The target was a DUF2187 domain-containing protein from Lactobacillales, possibly just one domain of it: MEIVDYLAKRVKIVSIENKIWIGRVSDYTTSADNDDEGEYICITPESGKLQGQPVVFYPNEIKKIELI

The starting binder was a 126-residue nanobody (VHH): QVQLVESGGGLVQAGDSLRLSCAASGRTSSIKMMAWFRQAPGKEREFVAAIHLGADITYYADSVRGRFTISKDNAKNTVNLRMNSLKSEDTAIYYCAAGERGKPDPDNWSGTVNYWGQGTQVTVSS

The two are predicted to dock like this:
Amino acid sequence: MEIVDYLAKRVKIVSIENKIWIGRVSDYTTSADNDDEGEYICITPESGKLQGQPVVFYPNEIKKIELI
Amino acid sequence: QVQLVESGGGLVQAGDSLRLSCAASGRTSSIKMMAWFRQAPGKEREFVAAIHLGADITYYADSVRGRFTISKDNAKNTVNLRMNSLKSEDTAIYYCAAGERGKPDPDNWSGTVNYWGQGTQVTVSS
Repeated sequence: MEIVDYLAKRVKIVSIENKIWIGRVSDYTTSADNDDEGEYICITPESGKLQGQPVVFYPNEIKKIELI
Repeated sequence: QVQLVESGGGLVQAGDSLRLSCAASGRTSSIKMMAWFRQAPGKEREFVAAIHLGADITYYADSVRGRFTISKDNAKNTVNLRMNSLKSEDTAIYYCAAGERGKPDPDNWSGTVNYWGQGTQVTVSS
């Protein structure tokens, strides 16, 4: 999985907690304030209480990610 | 094992501003999110604000949006809460909190918390 390949695309993420997140990938970075954490992406959920509010996903928090 | 120490509480008048600080020590590398909660007398502890430490993304309870600002200081492992336009309803013990998962949970913010501070009292007189 290459996180950068999802930038600006609409995705469905199944988290390691088995929660479903649907939204557009709005950002990614390889240079967070703590570089030993590696890459992460942000999605902006389409619905729910966090609609319109970015949420961070690290690769180890993603069970599955797919374009939709 | 993470220790959180709050400071900056006190007695102020309605309309005043106050800044709370929370210093984290110990195994802080596992912490992804820090937050403030508060508990007024006779009420349950409620979420106030949170910040994702890696991305600087912030979250606020509706009751404080536009009046309170959460921020972090990378050099000191500290998180601050600047509280403007204080009201008597803001009177509470304010708790610093830290979570090892960086995911917000608007339906259960307290469930995201792994470590709690001891609290600092904020009292807003009319």

Residues are numbered sequentially along each chain, not by an antibody scheme. Every structure and outcome here came from a model's prediction, not from an experiment.

The site centred on a target strand containing Val55, Val56 and Phe57, together with nearby Tyr40, Leu50 and Pro54. The target's charged Glu17, Lys49 and Glu61 lay around this largely nonpolar surface, which the nanobody reached with its CDR2 and CDR3 loops. Each variant was built on and compared with the best design so far, the incumbent.

## Variant 1: H52F/P104G

The binder's His52, in CDR2, rested on the target's Val56, and its Pro104, in CDR3, on the target's Leu50 and Val55. H52F/P104G came out behind in the prediction, with no reliable binding pose. Glycine removes both proline's nonpolar ring and its restraint on the backbone, but either mutation could have been responsible.

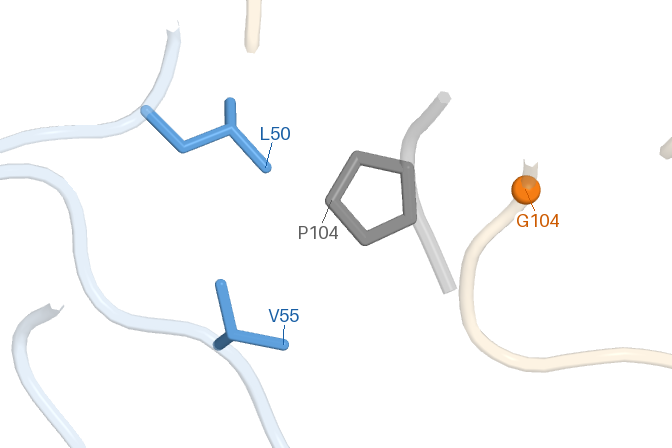
P104G beside the target's Leu50 and Val55, with the variant laid onto the earlier design's pose, the old side chain gray, the new orange and target residues blue. Each close-up shows one of several predicted models, with close polar atoms joined by dashes; the text goes by what most predictions agree on, which may be fewer bonds.

## Variant 2: S29T/D56E/R101M

Neither Ser29 in CDR1 nor Asp56 in CDR2 had a lasting target contact, while Arg101 in CDR3 formed a salt bridge with the target's Glu17. S29T/D56E/R101M finished about level in the prediction and was not kept. Thr29 and Glu56 also lacked steady contacts, and Met101 only grazed the target's Glu17 and Glu61. The bridge seemed dispensable, perhaps because water weakens exposed charge pairs.

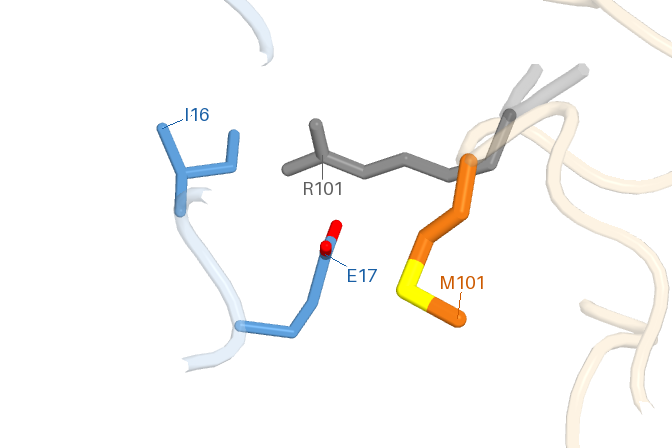
R101M near the target's Ile16 and Glu17.

## Variant 3: G54Y/A55G

In CDR2, the backbone of Gly54 hydrogen-bonded to the target's Tyr40, and Ala55 leaned on the same residue. The predicted effect of G54Y/A55G was negative, and the model could not place the binder with confidence. A bulky tyrosine may have crowded the turn, or the lost methyl group may have mattered.

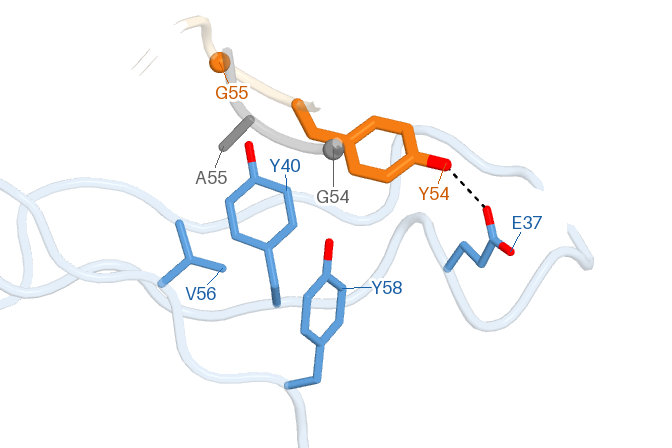
G54Y/A55G with the target's Glu37, Tyr40, Val56 and Tyr58.

## Variant 4: H52F

H52F alone replaced the binder histidine lying against the target's Val56. By the model, this variant was less likely to bind, and no dependable pose emerged. Phenylalanine ordinarily suits a valine neighbour, so the surrounding loop, as it stood, may not have seated the larger, nonpolar ring well.

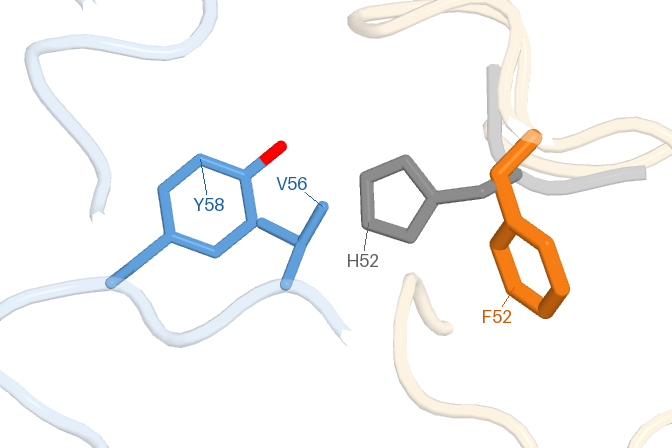
H52F beside the target's Val56 and Tyr58.

## Variant 5: K32S/Y59E

Lys32 in CDR1 brushed the target's Glu37 and Tyr58. Tyr59 in CDR2 lay against the target's Leu50 and hydrogen-bonded to the backbone of its Pro54. K32S/Y59E fell behind in the prediction and had no trustworthy pose. A carboxylate is a poor substitute for a ring beside leucine, though the change at 32 may also have contributed.

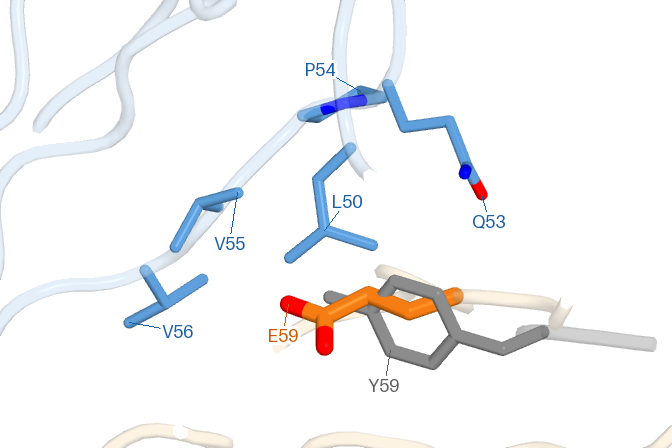
Y59E with the target's Leu50, Gln53, Pro54, Val55 and Val56.

## Variant 6: L53T

L53T changed a CDR2 leucine that had no steady contact with the target. The predicted effect was negative, and the pose became uncertain. The contacts did not explain this, although the leucine may have supported its own loop.

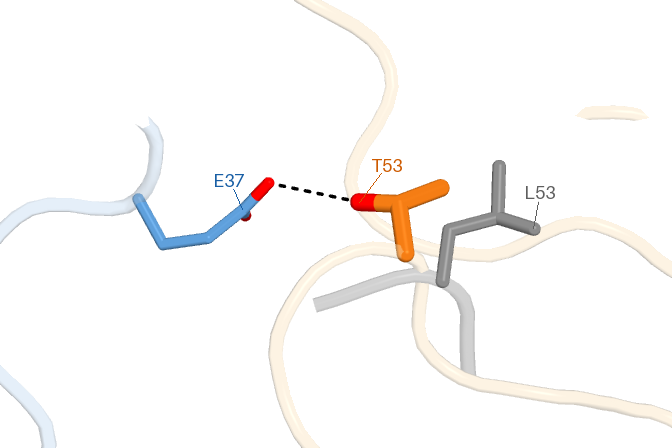
L53T near the target's Glu37.

## Variant 7: Y59S

Y59S tested the binder's Tyr59 alone, with its packing on the target's Leu50 and its bond to the Pro54 backbone. The model rated the variant less likely to bind and found no convincing pose. Serine keeps a hydroxyl but probably cannot reach as far, and it has no ring to cover the leucine.

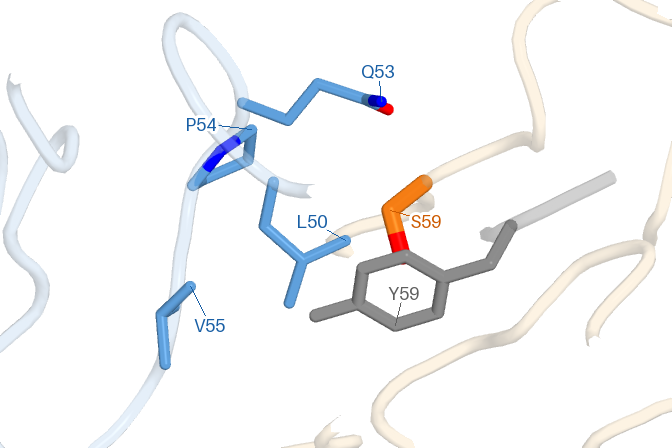
Y59S with the target's Leu50, Gln53, Pro54 and Val55.

## Variant 8: L53S

L53S returned to the binder's Leu53, which made no lasting contact across the interface. It came out behind in the prediction, without a reliable pose. Two small polar replacements had now lost ground, suggesting an indirect role for leucine's size or nonpolar character.

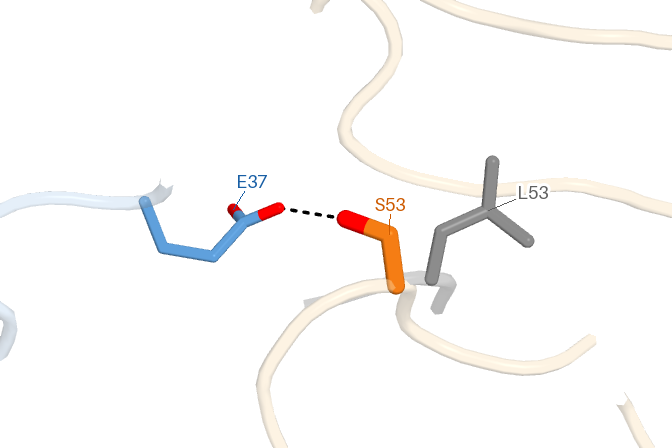
L53S near the target's Glu37.

## Variant 9: S29G/L53T/I57M

Of the three binder residues changed by S29G/L53T/I57M, only Ile57 in CDR2 steadily touched the target, at Pro54. The predicted effect was negative, and no pose was well supported. L53T had done the same alone, so little could be learned about the other two mutations.

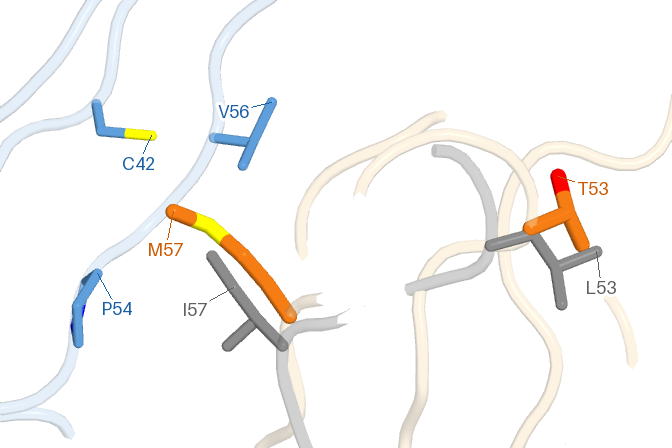
I57M and L53T with the target's Cys42, Pro54 and Val56.

## Variant 10: K103R

Lys103 in CDR3 lay across the target's Val55 and Phe57, hydrogen-bonded to the Val56 backbone and formed a salt bridge with Glu61. K103R left the prediction essentially unchanged and was not kept. Arginine bridged to the target's Glu17 and Glu61 and packed against Trp21, Val55, Phe57 and Glu61, but the bond to Val56 was gone. The gains and the loss may have cancelled.

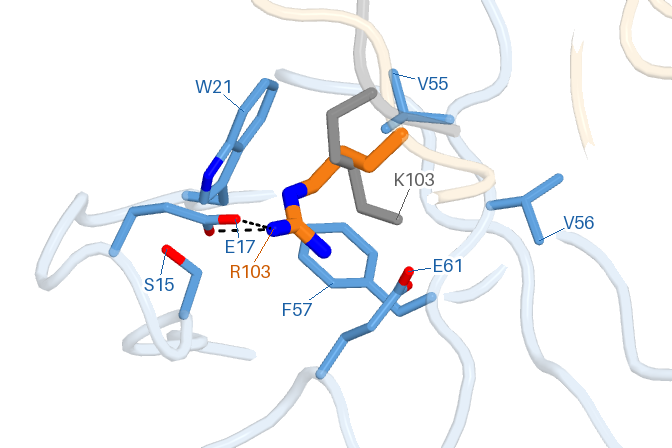
K103R among the target's Ser15, Glu17, Trp21, Val55, Val56, Phe57 and Glu61.

## Variant 11: K103T

K103T put a short, neutral residue in place of that lysine, which touched the target's Val55, Val56, Phe57 and Glu61. It came out ahead in the prediction and became the incumbent. Thr103 kept the bond to the target's Val56 backbone and the packing on Phe57, and it hydrogen-bonded to Glu61 through both side chain and backbone. The binder's Gly102 gained a backbone bond to Glu61 too. A compact side chain probably let the loop settle against the glutamate, outweighing the lost salt bridge.

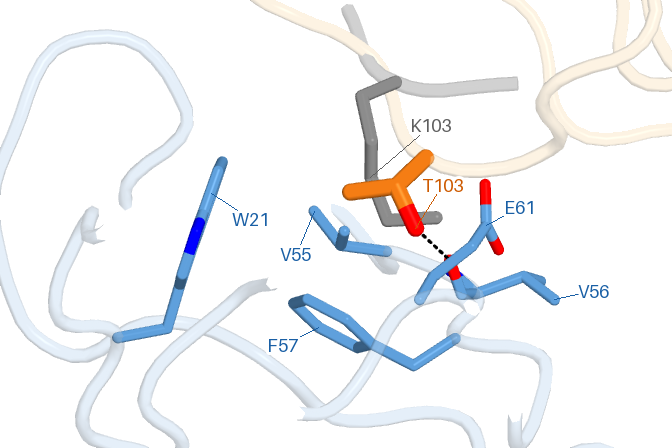
K103T with the target's Trp21, Val55, Val56, Phe57 and Glu61.

## Variant 12: I57V/D105S/D107N

In the new incumbent, Ile57 rested on the target's Pro54. In CDR3, Asp105 formed a salt bridge with the target's Lys19, while Asp107 bridged to Lys19 and Lys49 and also packed on the latter. I57V/D105S/D107N was less likely to bind, by the model, and lacked a dependable pose. Removing both charges facing the lysines was a plausible cause, but so was trimming the isoleucine.

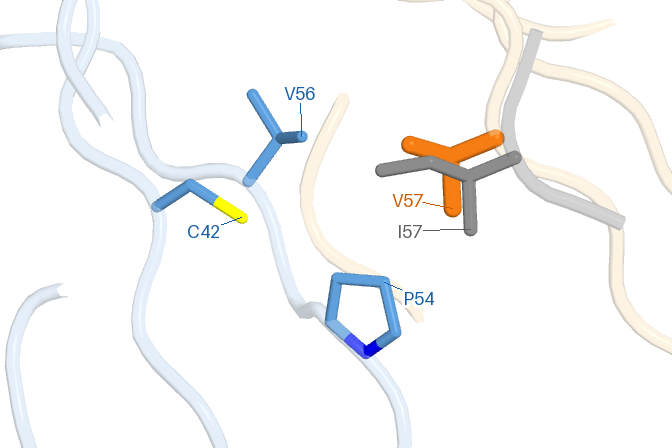
I57V with the target's Cys42, Pro54 and Val56.

## Variant 13: A55Q

The binder's Ala55 now only skimmed the target's Tyr40 and Val56. With A55Q the predicted effect was neutral, and the incumbent stayed. Gln55 hydrogen-bonded to the target's Glu37 and Tyr40 and packed on Tyr40 and Val56, while the binder's Arg101 regained its bridge to Glu17. The cost of ordering and dehydrating a flexible polar side chain may have offset these contacts.

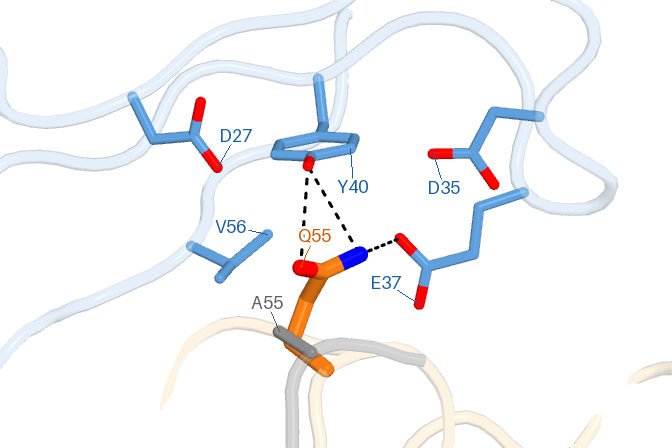
A55Q with the target's Asp27, Asp35, Glu37, Tyr40 and Val56.

## Variant 14: R101L/T112N

The incumbent's Arg101 lay against the target's Ile16 and Glu61, and Thr112, also in CDR3, had no steady contact. By the model, R101L/T112N was more likely to bind, and it became the incumbent. Leu101 packed on the target's Glu17, which Asn112 just reached. The binder's Thr103 lost its bond to the target's Val56 and its backbone bond to Glu61, so the contacts did not readily explain the gain. Neither mutation could be credited alone.

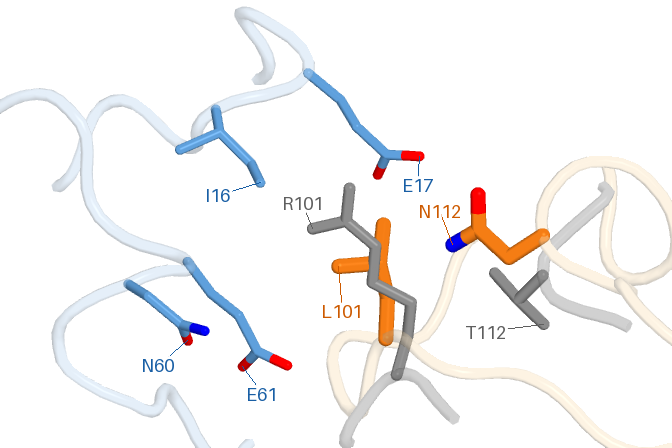
R101L/T112N with the target's Ile16, Glu17, Asn60 and Glu61.

## Variant 15: H52F

H52F was tried on this incumbent, where His52 touched the target's Val56 and Tyr58. The variant came out behind in the prediction. Phe52 held no steady target contact, and the binder's Leu101 slipped off the target's Glu17, although Gly54 and Thr103 gained backbone bonds to the target's Tyr58 and Glu61, respectively. This version of CDR2 apparently could not hold the ring against the surface.

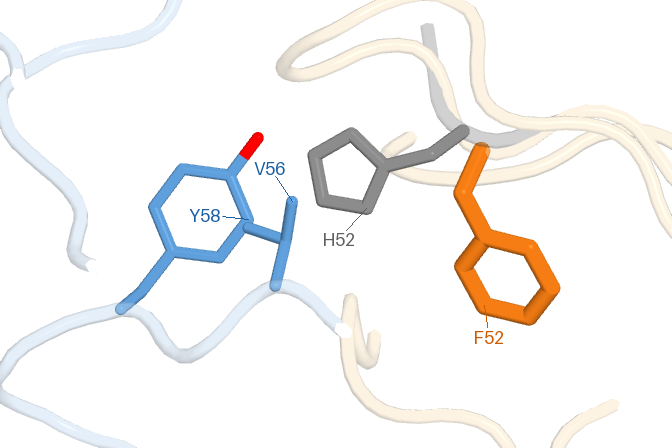
H52F near the target's Val56 and Tyr58.

## Variant 16: A55G

A55G removed the binder methyl group that now rested on the target's Tyr40. Its predicted effect was negative. Gly55 scarcely reached the tyrosine, and the binder's Asp105 came close to the target's like-charged Glu17. Since glutamine had been tolerated, position 55 probably needed some side chain, for packing or to limit the loop's flexibility.

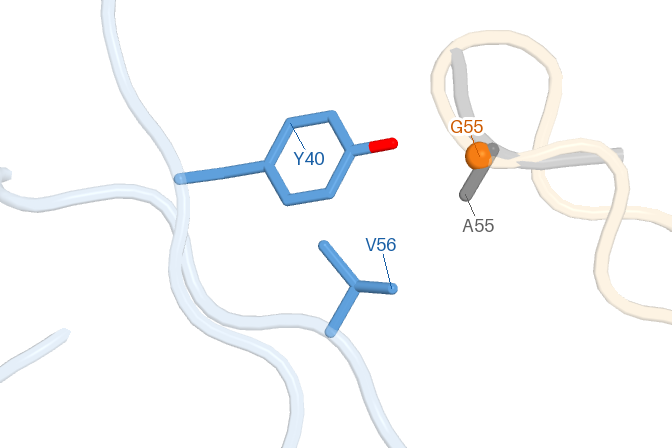
A55G beside the target's Tyr40 and Val56.

## Variant 17: I57S

I57S replaced the binder isoleucine that covered the target's Pro54. The variant came out far behind in the prediction. Ser57 made only glancing contact with the target's Pro54 and Val56. A small polar residue most likely left this nonpolar patch poorly covered.

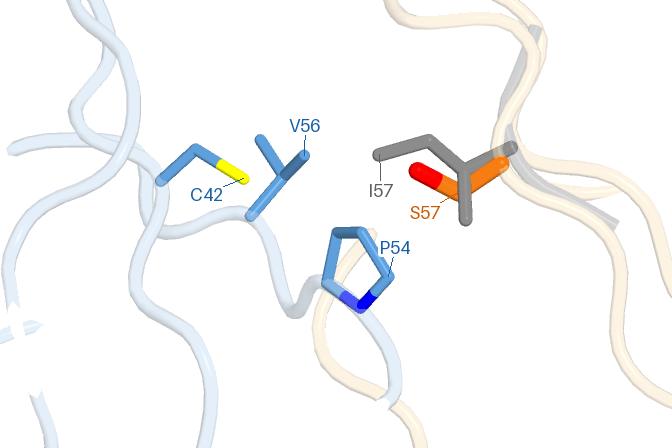
I57S with the target's Cys42, Pro54 and Val56.

## Variant 18: M33I/H52F/G54P

Met33 in CDR1 had no lasting target contact, His52 touched the target's Val56 and Tyr58, and Gly54 grazed the target's Tyr40 and Tyr58. M33I/H52F/G54P was far more likely to bind, by the model, and became the incumbent.

Phe52 now packed against the target's Tyr40, Val56 and Tyr58. Pro54 of the binder lightly touched the target's Asn34, Tyr40 and Tyr58, and Ile33 made no steady contact. The binder's Thr103 recovered both lost bonds. Against that, its Ala55, Leu101 and Asp107 stopped packing on the target's Tyr40, Glu17 and Lys49, respectively, and Asp105 neared Glu17. Because H52F alone had lost twice, one or both companions evidently mattered. Proline may have stiffened CDR2, or isoleucine reshaped its support, so that the ring could seat.

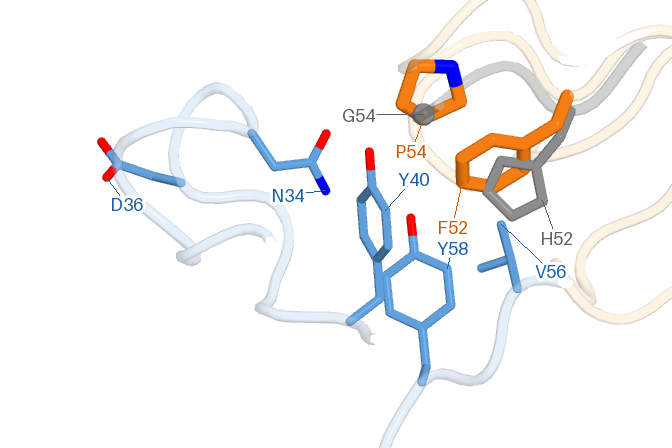
H52F and G54P with the target's Asn34, Asp36, Tyr40, Val56 and Tyr58.

## What the predictions favored

The best design overall was variant 18, which carried M33I/H52F/G54P/R101L/K103T/T112N and came out far ahead of the start, with a confidently predicted interface.

Its sequence was: QVQLVESGGGLVQAGDSLRLSCAASGRTSSIKIMAWFRQAPGKEREFVAAIFLPADITYYADSVRGRFTISKDNAKNTVNLRMNSLKSEDTAIYYCAAGELGTPDPDNWSGNVNYWGQGTQVTVSS

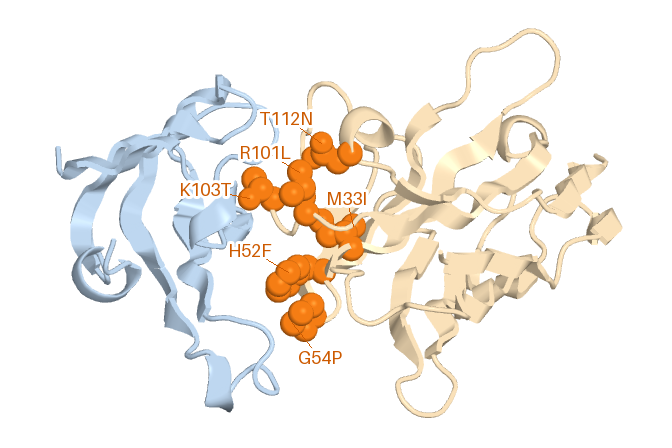
The whole final complex, with the target pale blue, the binder pale orange and side chains that differ from the start as orange spheres.

The predictions favored nonpolar cover over the target's central strand and its neighbours. That meant a sizeable hydrophobic residue at binder position 57 against the target's Pro54, and tyrosine at 59 to reach Leu50 and the Pro54 backbone. Phenylalanine at 52 suited the target's Tyr40, Val56 and Tyr58, but only in the company of M33I/G54P. The binder's Lys32 also lay on Tyr58, while its Pro104 and Pro106 between them covered the target's Trp21, Lys49, Leu50 and Val55.

At the target's Glu61, the model preferred a short hydrogen-bonding threonine at 103, aided by the Gly102 backbone, to a long positive side chain. Neutral residues served nearby too, with the binder's Leu101 ending on the target's Ile16 and Glu61 and its Asn112 bonding to Glu17. The binder's Asp105 and Asp107 paired with the target's Lys19, and Asp107 with Lys49 as well, though neither was tested alone and Asp105 remained close to Glu17.

The predictions argued against small polar residues at binder positions 53, 57 and 59, glycine at 55, and phenylalanine at 52 on its own. They also gave no reward for the extra contacts of glutamine at 55 or arginine at 103.